The target is an exported protein from Citrobacter.

Target sequence: MTTHYSVALLFSLGVSTAAYCASHEQIISLYHLLPVGSVVKCEAIMKVKSRNTTIPVHMVSRITITGRQFNHLYFDGEATYSILNVGKPYLYVSYSAIQKIEGKQRRIRLELDRKNIHVDFPGNPEMERKTHEAYYNQPVSYVAYSDITINEPPGYTVRQYSYEVAAGVIIQTCSPENV

Starting binder sequence: MNIFYSLLLKSIRDKTKDDPDFRISFDSESDEETSIESMKETLKEFKEKGIKYGNDDLLSFVETLEEVLK

This is the structural model for those sequences.
């Protein structure tokens, strides 16, 4: 055994609390702690970047569980986007979706109901229409890979990789709200 | 879980020509400090590229965020 095992393993695993990603069985067990009608709140800070500058965006989202089957979670979602510590939200989105736990790759697929996509861009109805059109015309199936780390059940952290837009990682911290 | 912001930015980026000096991306792991002045500089860059490439979606996005920063 090399001298690096105890310390290197801790740092390798402790670089993020997400070093131990949840298995399919653990995610399904997590979902059983979320009865129909419960609400899960997620928050993220997403830094929109150009070369040398950033705009920190605060995302707050809520999903309301509307149903589930084994590895599918049915929900209504809503999200608001604001510049961190600045003003009111500039974007509001609501939708209905099915979240599917994918087989061997621990991928979570999201399928949107096109009839239930709503976008609000206050003060900019043209961007509101264009944003809705962009979402409506996208394929309704899987859009990103996500690794889930279970924190204090049913709390969890999501690392979302969006290779379609950027090479970055969106980290969302999620927990149930009063049910 | 929340993919809508990523898809919005993808739509804006896809309508901008491939410019080696301009690429919109996002990341939760960046540790950069920001100020209102630096955010306005970012929006100025976005506006200049929106004008240069005739990207009305980017210009509309910039207009929205400029209003927020007033």
């Amino acid at each position: 055994m090399t001298t690096h095992y105890s310390v290197a393993l801790l740092f390798s695993l402790g670089v993020s609390t997400a070093a131990y990603c949840a298995s399919h069985e653990q995610i399904i067990s997590l979902y059983h702690l979320l009865p129909v009608g419960s609400v899960v709140k997620c928050e993220a800070i997403m830094k929109v970047k150009s070369r040398n500058t950033t705009i920190p965006v605060h995302m707050v989202s809520r999903i309301t569980i509307t149903g589930r089957q084994f590895n599918h979670l049915y929900f209504d979602g809503e999200a608001t986007y604001s510049i961190l510590n600045v003003g009111k939200p500039y974007l509001y989105v609501s939708y209905s979706a099915i979240q599917k736990i994918e087989g061997k790759q621990r991928r979570i697929r999201l399928e949107l109901d096109r009839k239930n996509i709503h976008v609000d861009f206050p003060g900019n109805p043209e961007m509101e229409r264009k944003t809705h059109e962009a979402y409506y015309n996208q394929p309704v199936s899987y859009v990103a890979y996500s690794d889930i780390t279970i924190n204090e059940p049913p709390g969890y952290t999501v690392r979302q990789y969006s290779y379609e837009v950027a090479a970055g990682v969106i980290i969302q911290t999620c927990s149930p709200e009063n049910v | 879980m929340n993919i809508f912001y990523s898809l919005l930015l993808k739509s804006i980026r896809d309508k901008t020509k491939d410019d080696p000096d301009f690429r919109i991306s996002f990341d939760s792991e960046s540790d950069e400090e920001t100020s209102i002045e630096s955010m306005k500089e970012t929006l100025k860059e976005f506006k200049e590229k929106g004008i240069k490439y005739g990207n009305d979606d980017l210009l509309s996005f910039v207009e929205t965020l400029e209003e927020v920063l007033k």

All structures and binding outcomes described here come from computed predictions, and none was measured.

## Candidate 1: F46→W

F46, in the binder's second helix, lay against target V48 and S50. Replacing it with tryptophan gave a predicted gain, and this candidate became the current lead. W46 kept the contact with target V48, reached K49, T53 and I55, and hydrogen-bonded to T53. The larger ring probably suited a strand surface that offers both nonpolar side chains and a polar partner.

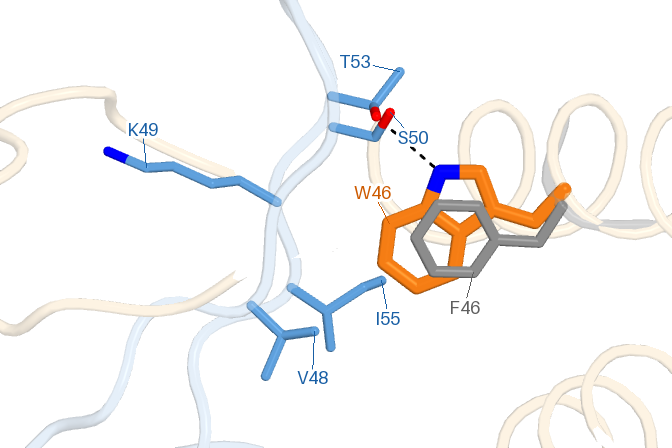
F46→W beside target V48, K49, S50, T53 and I55, with the old side chain gray, the new one orange and target residues blue. In every panel, a dashed line is a polar contact in that particular model; the description keeps to bonds found in a majority of the models.

## Candidate 2: D19→P

Binder loop residue D19 had no consistent contact with the target. With proline there, predicted affinity was essentially unchanged, and the current lead stayed. P19 found no steady partner either, which may explain why the swap was tolerated.

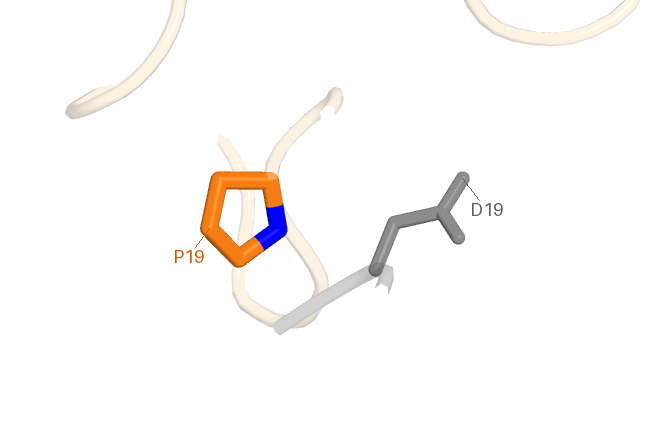
D19→P, with the old binder overlaid on the new pose and no target residue near enough to draw.

## Candidate 3: D21→E

In the same binder loop, D21 formed a salt bridge with target R51. Lengthening it to glutamate left the modelled interface about as good as before, and the mutation was not kept. E21 made the same salt bridge, so either acid apparently served.

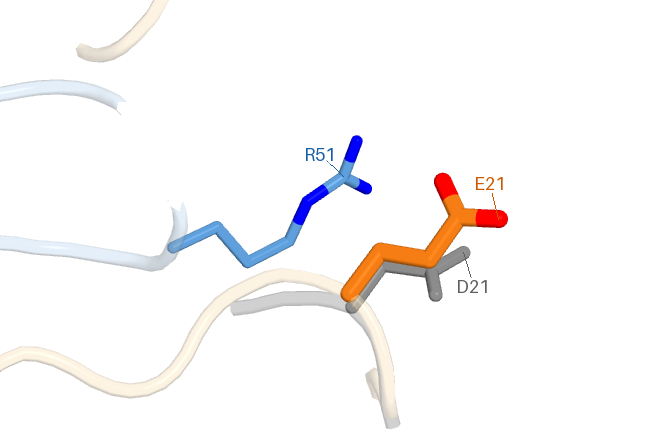
D21→E next to target R51.

## Candidate 4: F61→I

F61, in the binder's third helix, only grazed target Y90 and M127. The change to isoleucine brought a predicted loss. I61 touched target F121 and M127, but far away, binder I3 and L7 lost target Y142. The local contacts do not explain the result; the ring may have supported the binder's own fold.

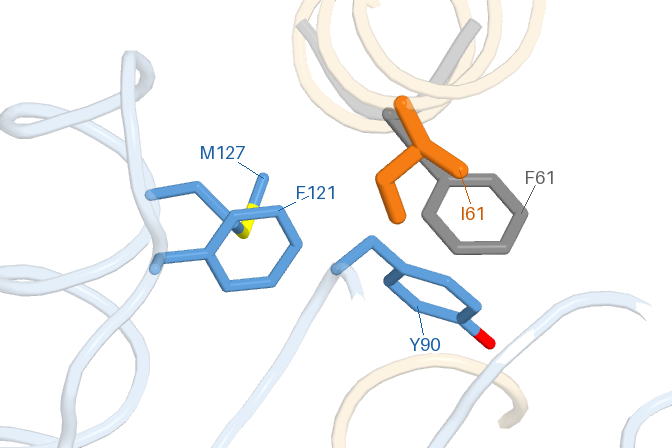
F61→I among target Y90, F121 and M127.

## Candidate 5: T34→V

Binder loop residue T34 rested against target T54 and P56. Predicted affinity decreased when it became valine. V34 touched the same residues, so these contacts leave the loss unexplained. Valine has nearly threonine's shape but lacks its hydroxyl, which may have suited this loop.

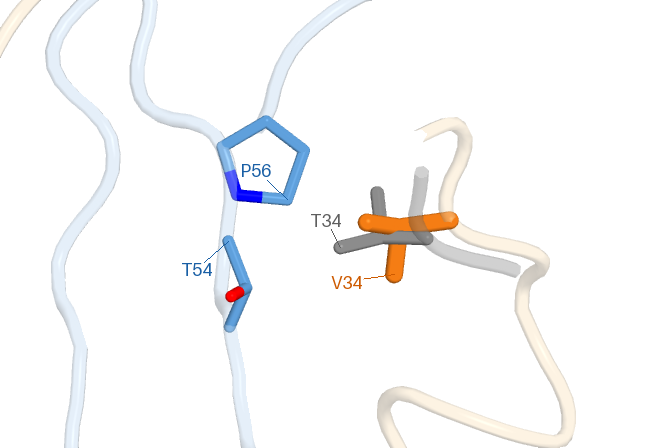
T34→V against target T54 and P56.

## Candidate 6: I24→V/F26→S/D27→E

These mutations lay in the binder's strand and the loop after it. I24 touched target V48, while F26 contacted target M46, V48, A167 and I170 and made a backbone hydrogen bond with G168. D27 paired its backbone with target K47 and formed a salt bridge with K49.

The modelled interface improved, and all three mutations entered the current lead. V24 took over target M46, V48 and A167 and made backbone bonds with A166 and G168. S26 hydrogen-bonded to the backbone of target I45, V169 and I171, and E27 touched V169. The segment seems to have slid into a better pairing with the target, though no single mutation can be credited.

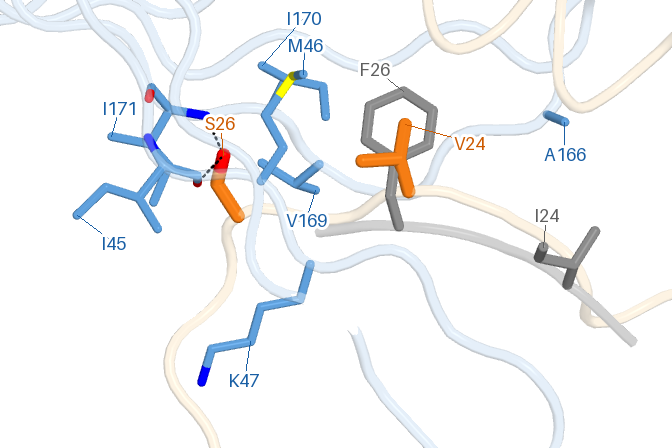
F26→S and I24→V near target I45, M46, K47, A166 and V169 to I171, with the old binder overlaid on the new pose.

## Candidate 7: F4→P

F4, at the start of the binder's first helix, sat among target V93, Y95, L112, I117 and Y135. Proline in its place produced a predicted loss. P4 retained target V93 and Y135, including a backbone hydrogen bond to the latter, but no longer reached the others. Its small ring probably left this hydrophobic pocket underfilled.

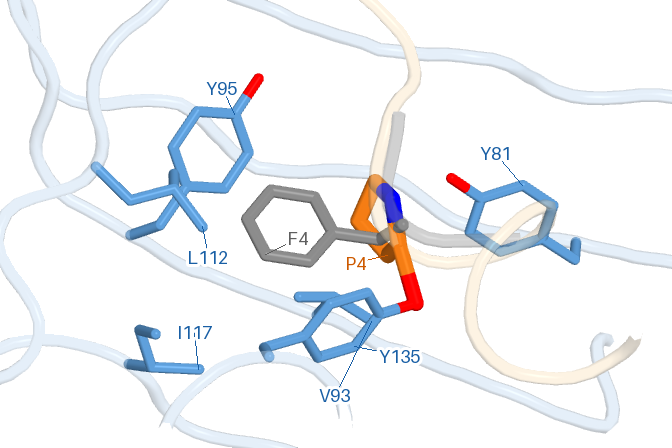
F4→P amid target Y81, V93, Y95, L112, I117 and Y135.

## Candidate 8: L8→I/D19→S/L43→Q

Binder L8, in the first helix, touched target T131, while D19 by now hydrogen-bonded to target S50. L43, in the second helix, lay against target I55. Together these mutations caused a large predicted loss. The binder could not be placed reliably, so its new contacts are unknown. Branching near the helix backbone at position 8 or polarity at 43 might have hurt, but neither was isolated.

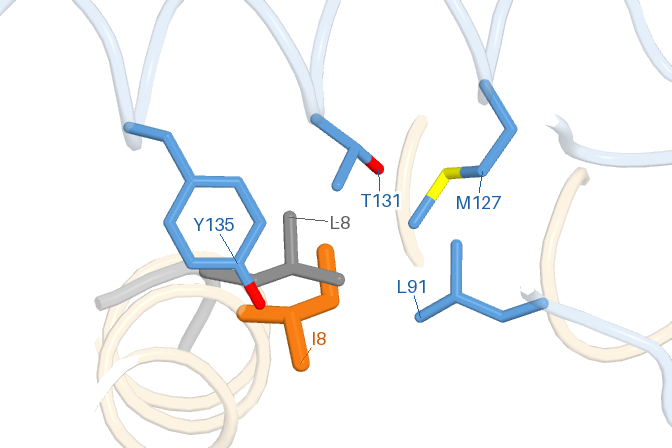
L8→I with target L91, M127, T131 and Y135.

## Candidate 9: N2→R

N2, in the binder's opening loop, touched target M59 and hydrogen-bonded to Y81. With arginine, the modelled interface deteriorated sharply. R2 lay against target Q160 and S162 instead, and its binder neighbour I3 lost target L110. A long, charged side chain probably could not fit where the short amide had bonded.

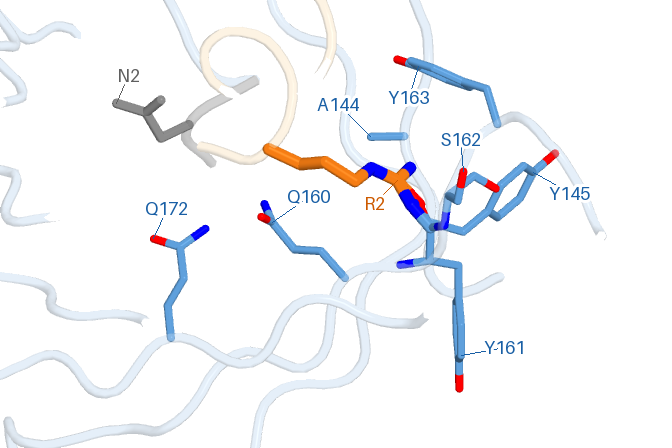
N2→R near target A144, Q160, S162 and Q172.

## Candidate 10: S6→Y/D56→E/D57→S

S6, in the binder's first helix, touched target V165 and shared a backbone hydrogen bond with A166. D56 and D57, in the third helix, both formed salt bridges with target K130. Predicted affinity decreased greatly. Y6 lay along target V165 to A167 without the backbone bond to A166, E56 had no steady partner, and S57 only hydrogen-bonded to K130. Crowding at position 6, the lost charge pairing, or both could have been responsible.

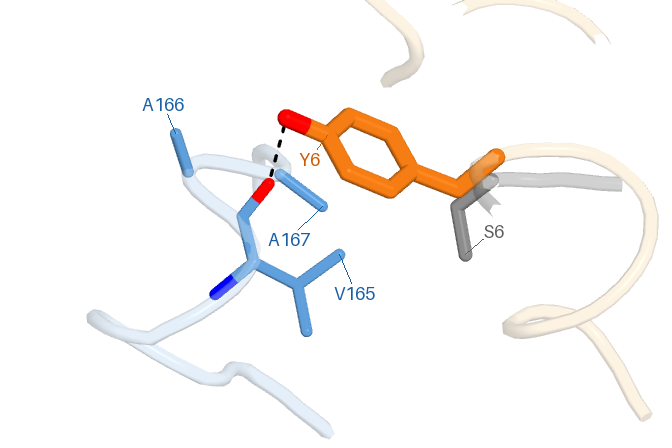
S6→Y alongside target V165, A166 and A167.

## Candidate 11: D21→E/L43→I/L65→F

In the current lead, binder D21 only brushed target K49. L43 touched target I55, and L65, in the third helix, contacted target I83 and Y90. The combination gave a large predicted loss. E21 remained peripheral, I43 kept target I55, and F65 added I55 to its partners, while binder N2 and I3 lost contacts elsewhere. D21→E had been neutral in an earlier lead, which casts suspicion on the helix mutations without separating them.

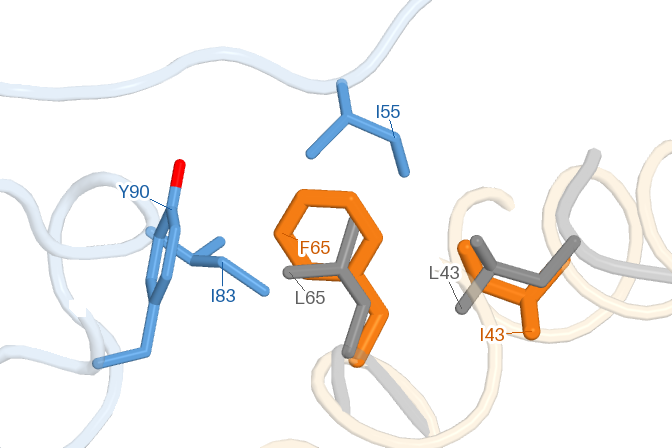
L65→F and L43→I by target I55, I83 and Y90.

## Candidate 12: V68→A

Near the end of the binder's third helix, V68 touched target I83 and Y90. The modelled interface deteriorated when it was trimmed to alanine. A68 still met target Y90 but not I83, suggesting that a methyl group was too small to cover this nonpolar patch.

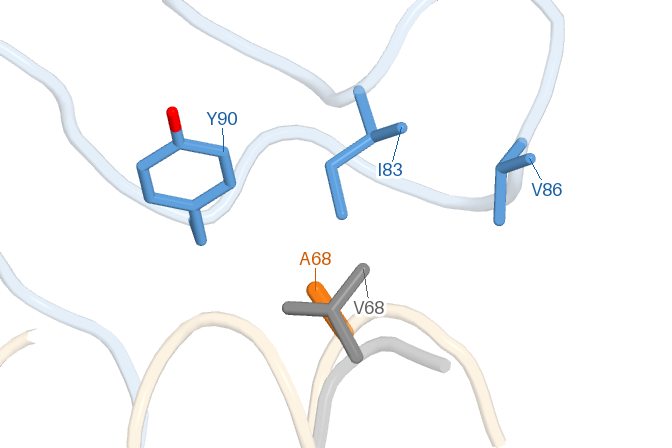
V68→A facing target I83, V86 and Y90.

## Candidate 13: M1→S

The binder's first residue, M1, lay against target L110, A144 and Q160. Serine there decreased predicted affinity. S1 gave up those contacts for a backbone hydrogen bond to target Y81, and binder N2 lost its hold on target M59 and Y81. Methionine's long nonpolar chain probably helped seat the whole terminus.

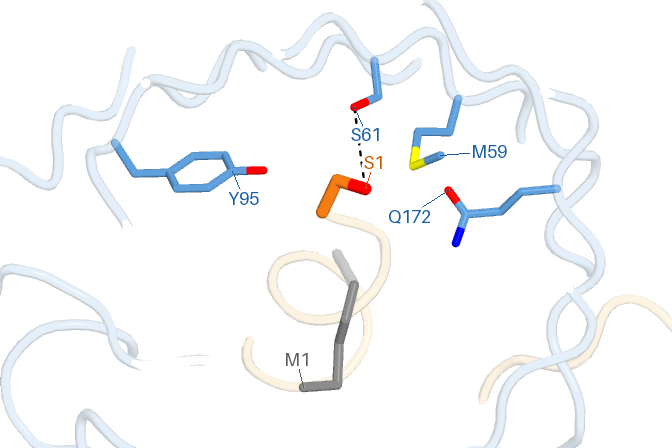
M1→S near target M59, S61, Y95 and Q172, with the old binder overlaid on the new pose.

## Candidate 14: S6→Y

This candidate changed only binder S6, which sat against target V165 and bonded to the A166 backbone. The predicted loss was large. Y6 touched V165 but lost the backbone bond, and binder N2 lost target M59 and Y81. The bulky ring likely pushed the helix out of position, and this mutation alone could account for candidate 10's outcome.

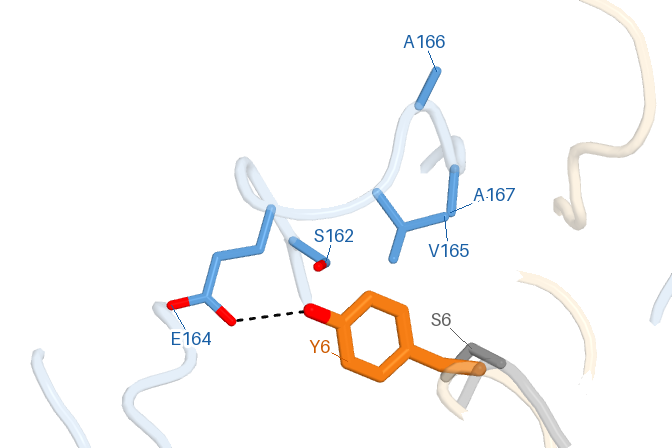
S6→Y beside target S162 and E164 to A167.

## Candidate 15: Y5→L

Y5, in the binder's first helix, contacted target M46, V48, V57, Y81, Y90 and L91, and hydrogen-bonded to Y90. Predicted affinity increased with leucine, making this the current lead. L5 touched only target V57 and Y81, but both it and binder F4 gained backbone hydrogen bonds to Y81, and binder L8 reached target F121. The smaller side chain may have let the helix settle more closely, so fit apparently outweighed breadth of contact.

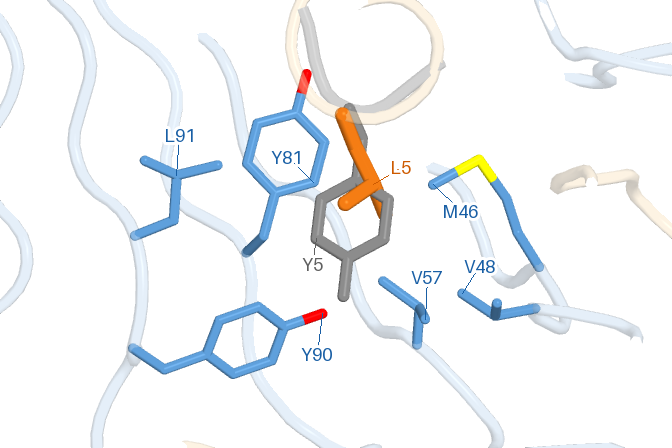
Y5→L among target M46, V48, V57, Y81, Y90 and L91.

## Candidate 16: N2→R/R23→Y/S25→T

Binder N2 still engaged target M59 and Y81. In the binder's strand, R23 paired its backbone with target K49, despite their like charges, and S25 paired with target K47. The modelled interface deteriorated. Y23 and T25 preserved those pairings and the charge repulsion was gone, but R2 moved to target I170 and binder M1 lost target A144 and Q160. Given candidate 9, arginine is the likeliest cause; the strand mutations' own effects remain unknown.

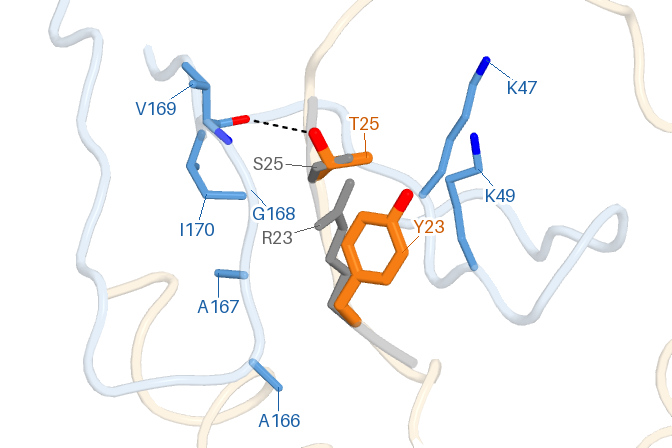
R23→Y and S25→T along target K47, K49 and A166 to I170.

## Candidate 17: N2→R/D21→E/S60→M

Beforehand, binder N2 bonded to target Y81, D21 grazed target K49, and S60, in the third helix, hydrogen-bonded to target K130. A large predicted loss followed. E21 gained a salt bridge with target R51, and M60 touched target E126, M127 and K130. R2, however, turned to target Q160 and I170, and binder M1 again lost its partners. The disturbed terminus probably outweighed the new contacts, though S60→M was never tried alone.

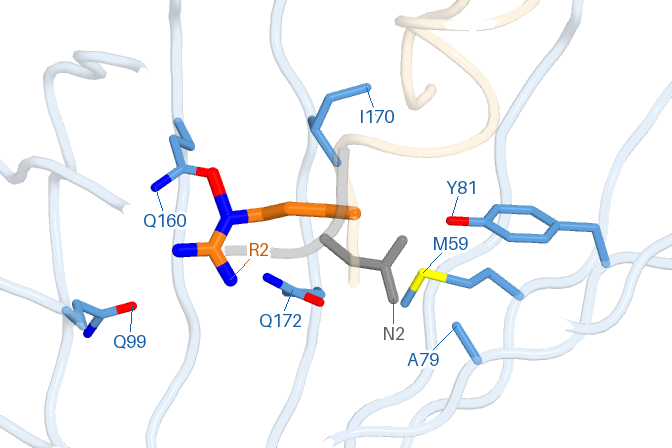
N2→R near target M59, Y81, Q99, Q160 and I170.

## Candidate 18: R13→N

R13, in the binder's first helix, leaned on target A166. Shortening it to asparagine gave a predicted loss. N13 scarcely reached A166, and target K49 switched its backbone partner from binder R23 to S25. Arginine's length may have steadied the target loop and the adjoining strand pairing.

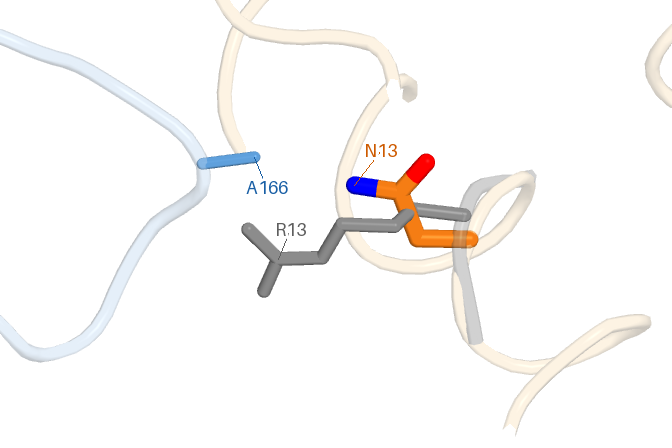
R13→N next to target A166.

## The design and its target

Candidate 15 was the best overall, carrying Y5→L/I24→V/F26→S/D27→E/F46→W for a large predicted gain over the starting binder, with a confidently modelled interface.

Final binder sequence: MNIFLSLLLKSIRDKTKDDPDFRVSSESESDEETSIESMKETLKEWKEKGIKYGNDDLLSFVETLEEVLK

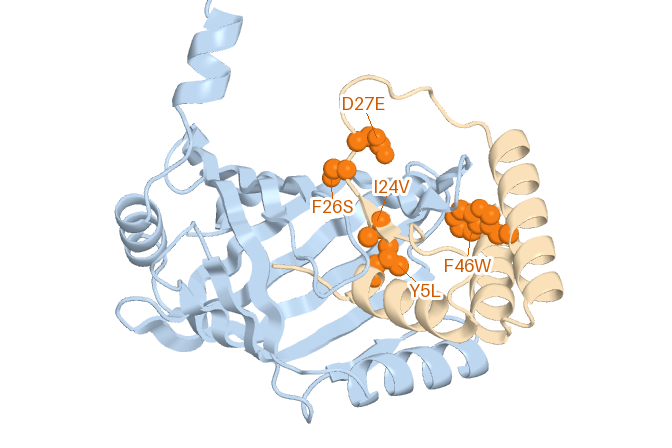
The final complex, with the target pale blue, the binder pale orange and side chains that differ from the start as orange spheres.

The predictions favor a closely fitted binder N-terminus. That means a long nonpolar residue at position 1 against target L110 and A144, a short amide at 2 for target Y81, and an aromatic ring at 4 in the pocket of target V93, Y95, L112 and Y135. Leucine was preferred to tyrosine at binder position 5, a small residue at 6, and long arginine at 13, the last two facing the target loop around A166.

They also favor a binder strand paired with target K47 and K49 on one side and A166 to V169 on the other, as achieved with V24 and S26. Farther along, tryptophan at binder position 46 suits target V48, T53 and I55, and position 68 needs enough nonpolar bulk to reach target I83. Binder T34 and F61 are worth keeping, although the reasons are unclear, while positions 19 and 21 tolerated the single swaps tried.

The predictions argue against arginine at binder position 2, a bulky ring at 6, and shrinking positions 1, 4, 13 or 68. Extra contacts elsewhere did not rescue candidates whose N-terminus lost its fit.